Scientist: The target is the anti-sigma B factor antagonist from Solidesulfovibrio carbinolicus: MNNTNTAVTIALTGDITHANSSQWHERLLAALHDVKGLVVDAADLRMLSSAGLRMLLLLHRTAASRGQLLALASLPAAARDVMSVTGFLQHFAVYDNVEEAQKVLQAQP

The starting nanobody, numbered sequentially, is: QVQLVETGGGSVQAGDSLTLSCAASERLSSFDSLGWYRQVPGKEREPVAALNVDIDLPNYADSVEGRFTISRDNAKNTMYLRMSSLKPEDTAVYYCAAIRFRRGRSAVVYWGQGTQVTVSS

The predicted pose of the binder on its target:
Amino acid sequence: MNNTNTAVTIALTGDITHANSSQWHERLLAALHDVKGLVVDAADLRMLSSAGLRMLLLLHRTAASRGQLLALASLPAAARDVMSVTGFLQHFAVYDNVEEAQKVLQAQP
Amino acid sequence: QVQLVETGGGSVQAGDSLTLSCAASERLSSFDSLGWYRQVPGKEREPVAALNVDIDLPNYADSVEGRFTISRDNAKNTMYLRMSSLKPEDTAVYYCAAIRFRRGRSAVVYWGQGTQVTVSS
């Protein structure tokens, strides 16, 4: 079976800080290996620092360069506001929940 | 009290370049993000360029990608927007912004007063 037909979901949780952003970046990059796309489930995300925003933008750029799909699901209001005011939100496919994101990603060719 | 002052606006012809400056009353490193926004009368203010302060990582609106560059000089507490290949559709009031994140709450955005850029065909 070709793994490029799989869209996976990984939860991004808690406070994403300078101290832990590299570990999250590595974890999310590993999840993109040999898959069609990735849904980042943000339902339990509490805080997204500047390091967290950088990590998400770099992840987006990596996914795009590989032709992989990347979606954010269930963004809490505070995180959505931070992404909106910094101009980051415009770069991401955002869905209300994981089920919706997965349906869209799985429907892609 | 954070103050941001834009300079460098003006009237130019299509194809010209301009550089906008924004001087801050605090160290730029005290903010989480820096940015430029623009507003055409009757429309909402829209993001143009933003810069993650910690790593100088920029992001741009699709309409300006490849033509505009955001940068900063920490020693002068000044950020810049270098605009090249200007088009009539770039005509707007340009605002600089400094953004401070708050845990679990909306970010605080500090705005400049704006500077007019007019691009004639």

Colleague: The structures and binding effects are all computed, and would need confirming by experiment.

Scientist: What verdict would you give a nanobody with histidine in place of Asn59, tyrosine in place of Phe101 and methionine in place of Gly104?

Colleague: In CDR2, Asn59 contacts target Phe88 and hydrogen-bonds to His91. In CDR3, Phe101 sits against target Ser49, Ser50, Leu53, Val82 and Thr86, while Gly104 grazes target Arg46 and Ala78. The verdict is unfavourable; predicted binding goes down. No reliable pose emerges, and no single substitution can be blamed.

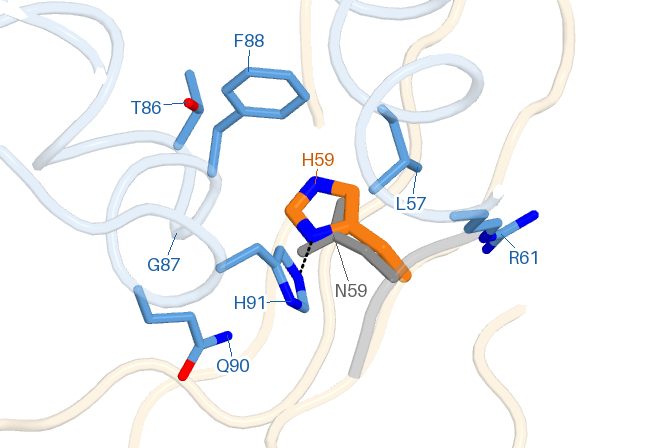
Histidine in place of Asn59 is shown near target Phe88 and His91, with the old side chain gray, the new one orange and target residues blue. Only one of the repeated predictions is pictured each time, with dashes for its possible hydrogen bonds; the discussion ignores those that don't recur across predictions.

Scientist: Do glutamine in place of Ala50, aspartate in place of Pro58 and valine in place of Phe101 tighten or loosen the complex?

Colleague: Beyond Phe101's packing, the existing contacts are light: CDR2's Ala50 brushes target Thr86, and Pro58 brushes target Leu57 and Arg61. The modelled complex loosens. Valine may be too small to replace the ring, but the pose is uncertain and the substitutions come together.

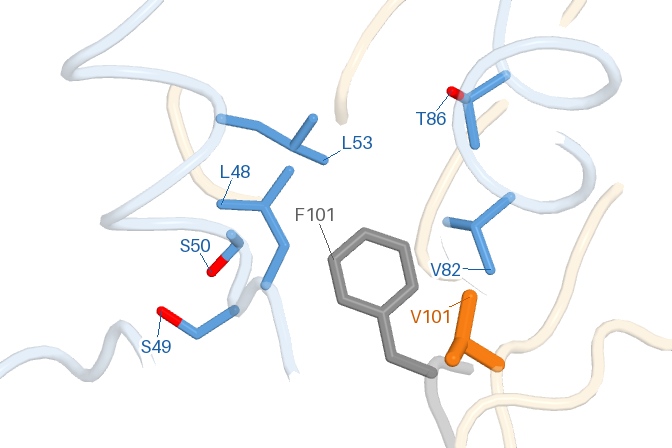
Valine in place of Phe101 is shown with target Leu53, Val82 and Thr86.

Scientist: How does asparagine in place of Asp32 look?

Colleague: Asp32, in CDR1, only skims target Ser50. It looks poor; predicted binding deteriorates. The variant has no dependable pose, and that faint contact doesn't explain the loss.

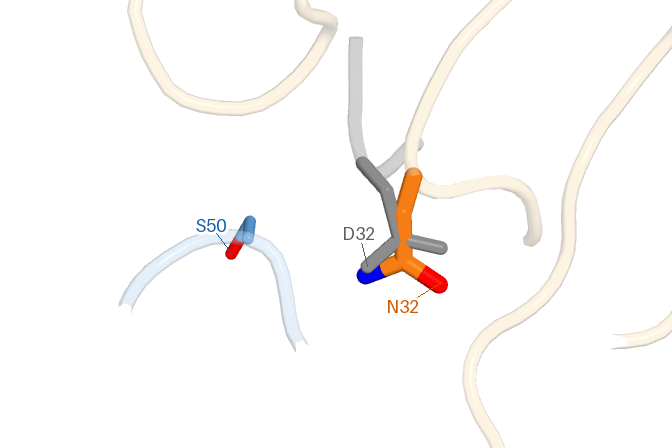
Asparagine in place of Asp32 is shown with target Ser50.

Scientist: Is binding lost with leucine in place of Asp32, tyrosine in place of Arg103 and arginine in place of Ser106?

Colleague: Asp32 skims target Ser50, and CDR3's Ser106 skims target Asp81. Arg103 forms a salt bridge with target Asp15 and rests on Met47, close to the like-charged Arg46. Yes, predicted binding declines. Without a trustworthy pose, the cause stays open.

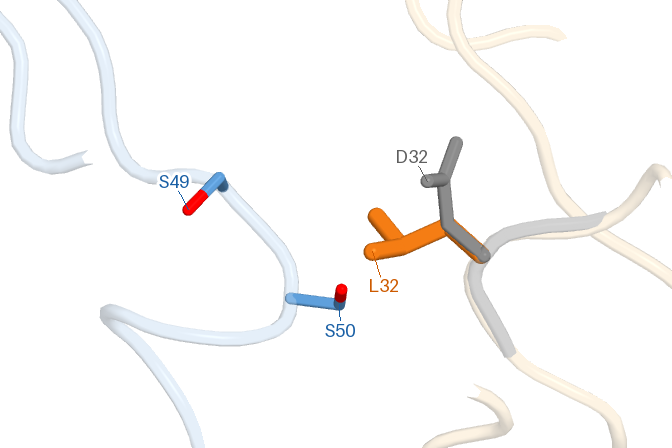
Leucine in place of Asp32 is overlaid on the baseline pose with target Ser49 and Ser50.

Scientist: Suppose someone put arginine in place of the nanobody's Leu57. Would that be an upgrade?

Colleague: That CDR2 leucine lies against the target's Arg54 and Leu57. No, a predicted downgrade. The geometry is unresolved, but a positive charge beside target Arg54 could be repelled.

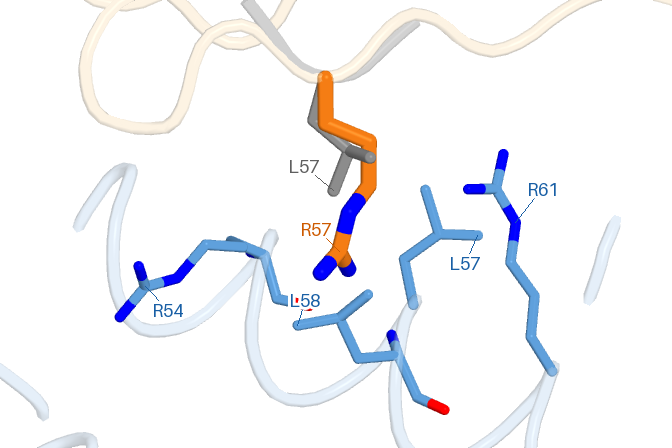
Arginine in place of Leu57 is overlaid on the baseline pose with target Arg54, Leu57 and Arg61.

Scientist: What's your verdict on tyrosine in place of Ser33, asparagine in place of Asp54 and histidine in place of Phe101?

Colleague: CDR1's Ser33 grazes target Thr86, CDR2's Asp54 hydrogen-bonds to target His18, and Phe101 covers the patch around target Leu53. Unfavourable; computed binding goes down. Histidine may be too polar for that patch, though it isn't tested alone and the pose is unclear.

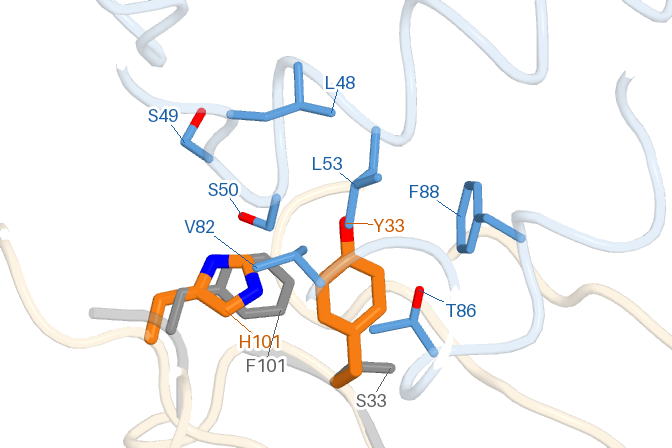
Histidine in place of Phe101 and tyrosine in place of Ser33 are overlaid on the baseline pose with target Leu53, Val82 and Thr86.

Scientist: Does leucine in place of Ile99 tighten or loosen the complex?

Colleague: Ile99, in CDR3, rests on target Val85 and Thr86. Leucine loosens the modelled complex, leaving no convincing pose. Both residues are hydrophobic, so the difference may lie in shape.

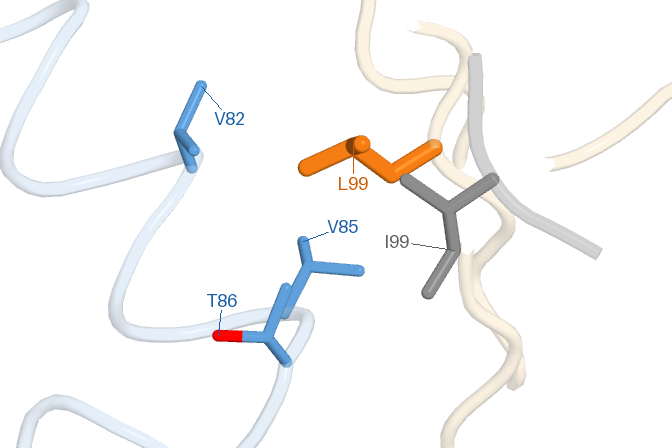
Leucine in place of Ile99 is shown with target Val82, Val85 and Thr86.

Scientist: How does proline in place of Ala107 look?

Colleague: This CDR3 alanine just reaches target Val82 and Val85. Promising: predicted binding improves, and this variant becomes the baseline. Proline packs against both valines and target Asp81, probably filling space while stiffening the loop. Nanobody Ser106 now leans on Asp81 too. Asn59 gains a hydrogen bond to target Thr86's backbone but stops packing against His91, and nanobody Ile99 loses its packing on Thr86.

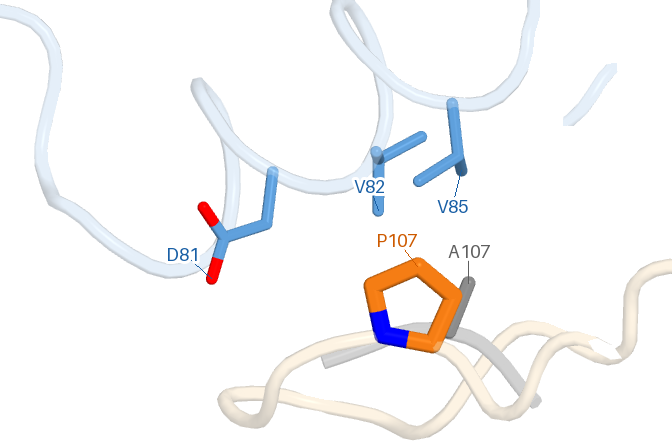
Proline in place of Ala107 is shown with target Asp81, Val82 and Val85.

Scientist: On this baseline, is binding lost with asparagine in place of Asp32?

Colleague: Asp32 still only brushes target Ser50. Yes, predicted binding declines sharply. The nanobody can't be placed reliably, and again the contacts offer no explanation.

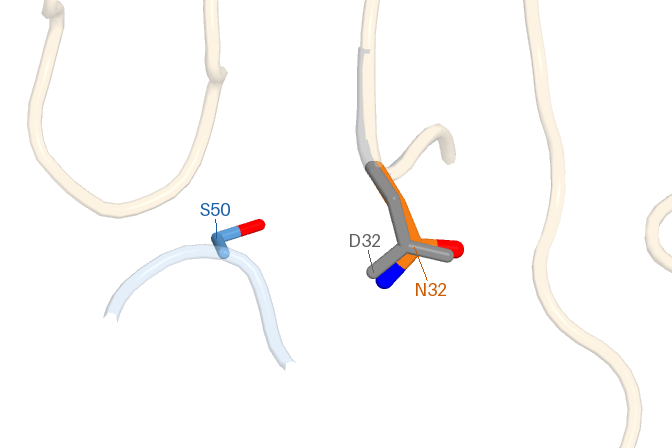
Asparagine in place of Asp32 is overlaid on the baseline pose with target Ser50.

Scientist: Would serine in place of Asp54 be an upgrade?

Colleague: Asp54 now makes only glancing contact with target His18 and Ser50. No, a large predicted downgrade, with no settled pose. Its charge might matter, but such light contacts don't account for the drop.

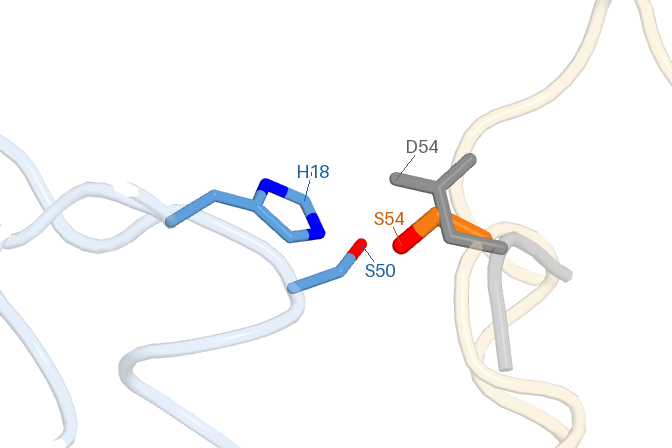
Serine in place of Asp54 is overlaid on the baseline pose with target His18 and Ser50.

Scientist: What verdict would you give asparagine in place of Arg103?

Colleague: Arg103 pairs with target Asp15 while sitting near Arg46. Neutral; predicted binding is about flat, so the baseline stays. Asparagine merely grazes target Met47. Losing the salt bridge may be offset by relieving the repulsion.

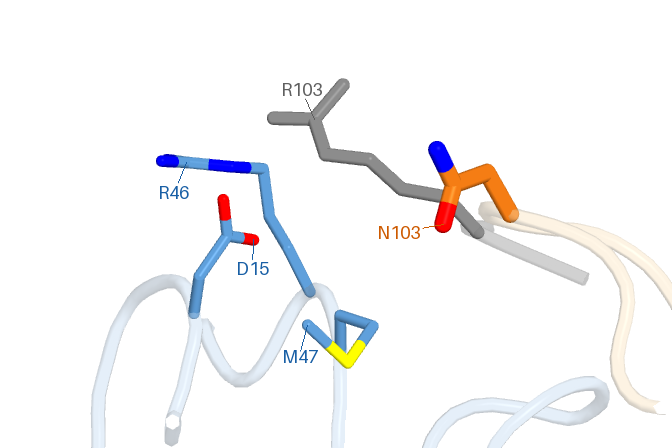
Asparagine in place of Arg103 is shown with target Asp15, Arg46 and Met47.

Scientist: Do asparagine in place of Asp32, leucine in place of Asn52 and isoleucine in place of Val108 tighten or loosen the complex?

Colleague: Asp32 skims target Ser50, CDR2's Asn52 packs and hydrogen-bonds there, and CDR3's Val108 has no lasting target contact. They tighten the modelled complex greatly, and all three enter the baseline. Leu52 nestles against target Ser50, Leu53 and Phe88, while Asn32 and Ile108 make no consistent contact. Added hydrophobic packing is a plausible reason, especially as Asn32 alone fares badly, but no variant isolates the leucine.

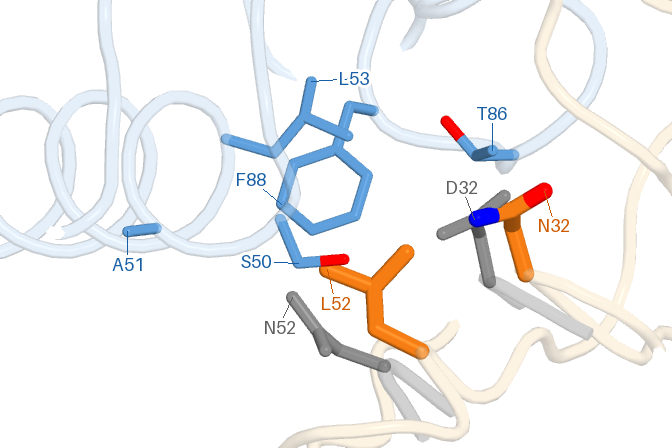
Leucine in place of Asn52 and asparagine in place of Asp32 are shown with target Ser50, Leu53 and Phe88.

Scientist: How does histidine in place of Pro107 look?

Colleague: Proline lies against target Asp81, Val82 and Val85. Poor; expected binding deteriorates. Histidine keeps Asp81 and Val85 but misses Val82. Nanobody Ser106 loses its hydrogen bond and packing with target Asp81, and Phe101 comes off target Leu53, suggesting that proline holds the wider loop in position.

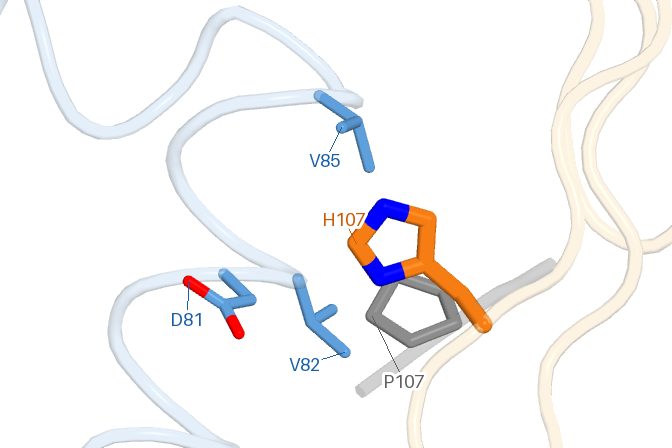
Histidine in place of Pro107 is shown with target Asp81, Val82 and Val85.

Scientist: Is binding lost with leucine in place of each of Ser33, Ala50 and Pro107?

Colleague: Ser33 brushes target Thr86, Ala50 now presses against it, and Pro107 covers target Asp81, Val82 and Val85. Yes, predicted binding declines steeply. The pose shifts: Leu33 meets target Phe88, Leu50 stays on Thr86, and Leu107 retains only Val82. Nanobody Leu52 trades target Ser50 and Leu53 for Arg54, and nanobody Asp54 loses its hydrogen bond to Ser50. The combined bulk may push the binder out of register.

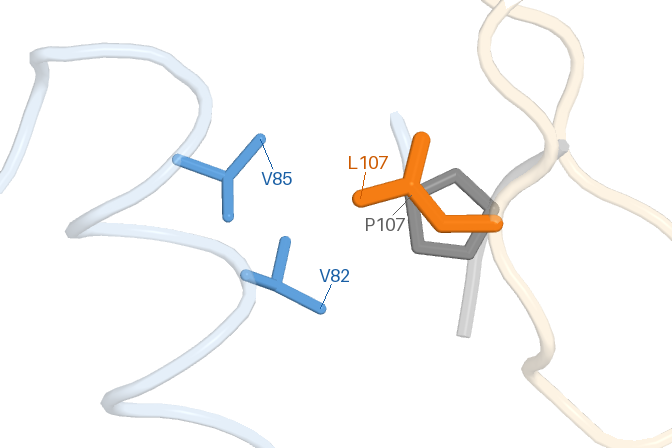
Leucine in place of Pro107 is shown with target Val82 and Val85, with the old binder overlaid on the new pose.

Scientist: Suppose someone put glutamate in place of Asn59, serine in place of Phe101 and tyrosine in place of Arg103. An upgrade?

Colleague: Asn59 engages target Thr86, Phe88 and His91; Phe101 covers target Leu53, Val82 and Thr86; Arg103 pairs with target Asp15. No, a major predicted downgrade, without a credible pose. Stripping the ring from position 101 could contribute, but the effects can't be separated.

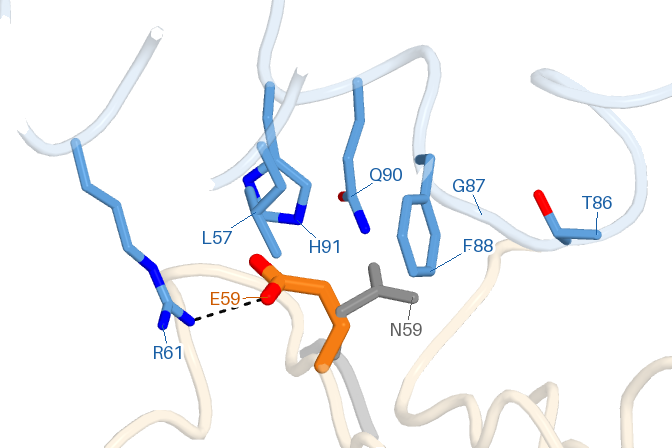
Glutamate in place of Asn59 is shown with target Thr86, Phe88 and His91.

Scientist: What's the verdict on lysine in place of Asn59?

Colleague: Asn59 hydrogen-bonds to target His91 and the backbone of Thr86, and rests on Phe88. Unfavourable; predicted binding goes down. Lysine still engages Phe88 and His91 but lacks the backbone bond. Despite some new packing elsewhere, nanobody Pro107 also slips off target Val85. The short amide probably fits this spot better.

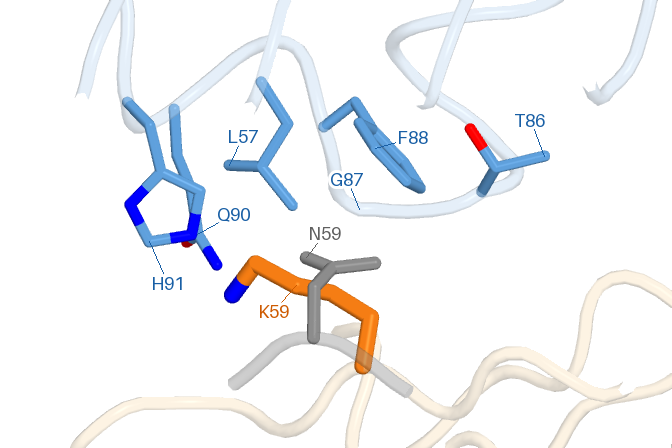
Lysine in place of Asn59 is shown with target Thr86, Phe88 and His91.

Scientist: Does tyrosine in place of Arg103, alone, tighten or loosen the complex?

Colleague: Arginine's contact here is the salt bridge to target Asp15. Tyrosine tightens the modelled complex and joins the baseline. It hydrogen-bonds to Asp15 and packs against both that residue and target Met47. The ring seems to combine polar contact with packing that the shorter asparagine can't provide.

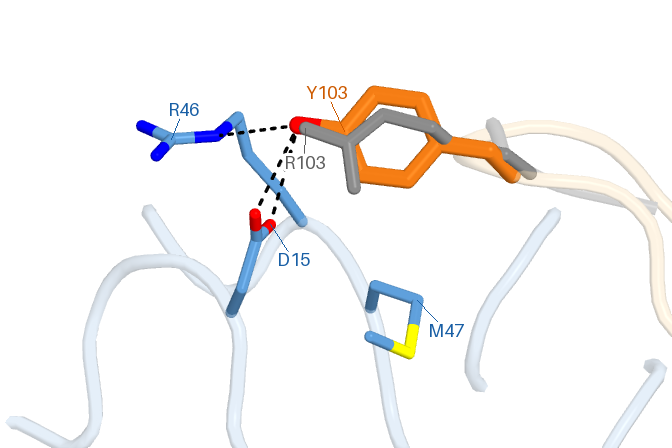
Tyrosine in place of Arg103 is shown with target Asp15, Arg46 and Met47.

Scientist: How do aspartate in place of Asn32, alanine in place of Ser33 and serine in place of Ile108 look?

Colleague: Ser33 grazes target Thr86, and the others have no regular contact. Unremarkable, with predicted binding essentially unchanged, so the baseline stands. Their contacts stay similar, while nanobody Asn59 adds a hydrogen bond to target Gly87's backbone. These positions appear tolerant in this setting.

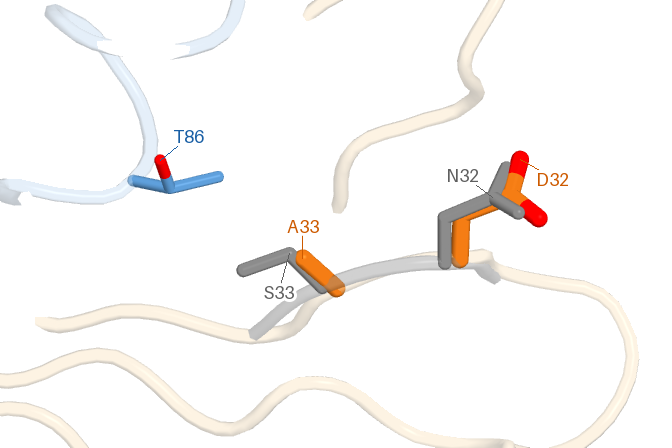
Alanine in place of Ser33 and aspartate in place of Asn32 are shown with target Thr86.

Scientist: Is binding lost with histidine in place of Ile99?

Colleague: Ile99 sits against target Val85. No, predicted binding is roughly preserved, and the baseline keeps isoleucine. Histidine retains that contact, which may be enough. Nanobody Val109 loses its packing on Val85, while Asn59 gains a hydrogen bond to target Gly87's backbone.

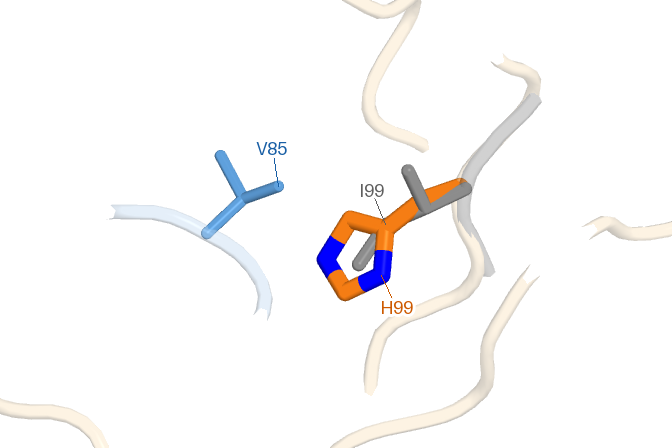
Histidine in place of Ile99 is shown with target Val85.

Scientist: Which design comes out best overall?

Colleague: The one carrying Asn32, Leu52, Tyr103, Pro107 and Ile108. It has a confidently modelled interface and is predicted to bind far better than the start: QVQLVETGGGSVQAGDSLTLSCAASERLSSFNSLGWYRQVPGKEREPVAALLVDIDLPNYADSVEGRFTISRDNAKNTMYLRMSSLKPEDTAVYYCAAIRFRYGRSPIVYWGQGTQVTVSS

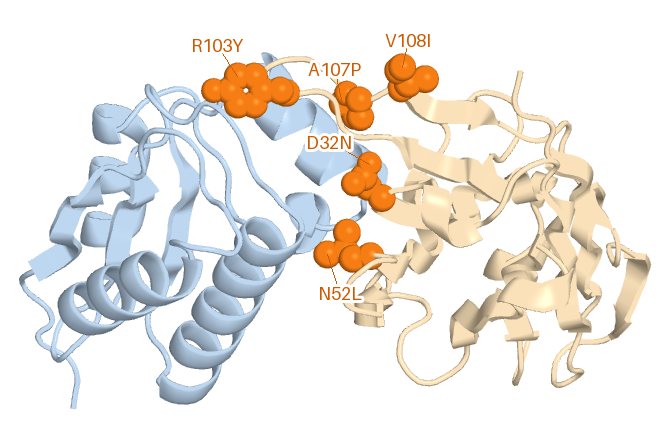
The whole complex shows the target in pale blue and the nanobody in pale orange, with side chains that differ from the start as orange spheres.

Scientist: So what does this target want from a binder?

Colleague: The predictions favour close hydrophobic packing over target Leu53, Val82, Val85 and Phe88. The nanobody supplies it through a compact, rigid Pro107, an aliphatic Leu52 and an aromatic Phe101, supported by Ile99 and Val109. Around that, they favour hydrogen bonds: Tyr103 to target Asp15, Asp54 to target Ser50, and Asn59 to target Thr86 and His91. Ser106 also bonds to target Asp81, and framework Tyr37 to target Val85's backbone. Single substitutions support Pro107, Tyr103, Asp54 and Asn59, whereas the case for Leu52 and Phe101 rests on contacts and combined changes.

In the nanobody, the predictions argue against arginine at 57, lysine at 59, serine at 54, leucine at 99 and bulkier residues at 107, and every variant that replaces Phe101 fares worse.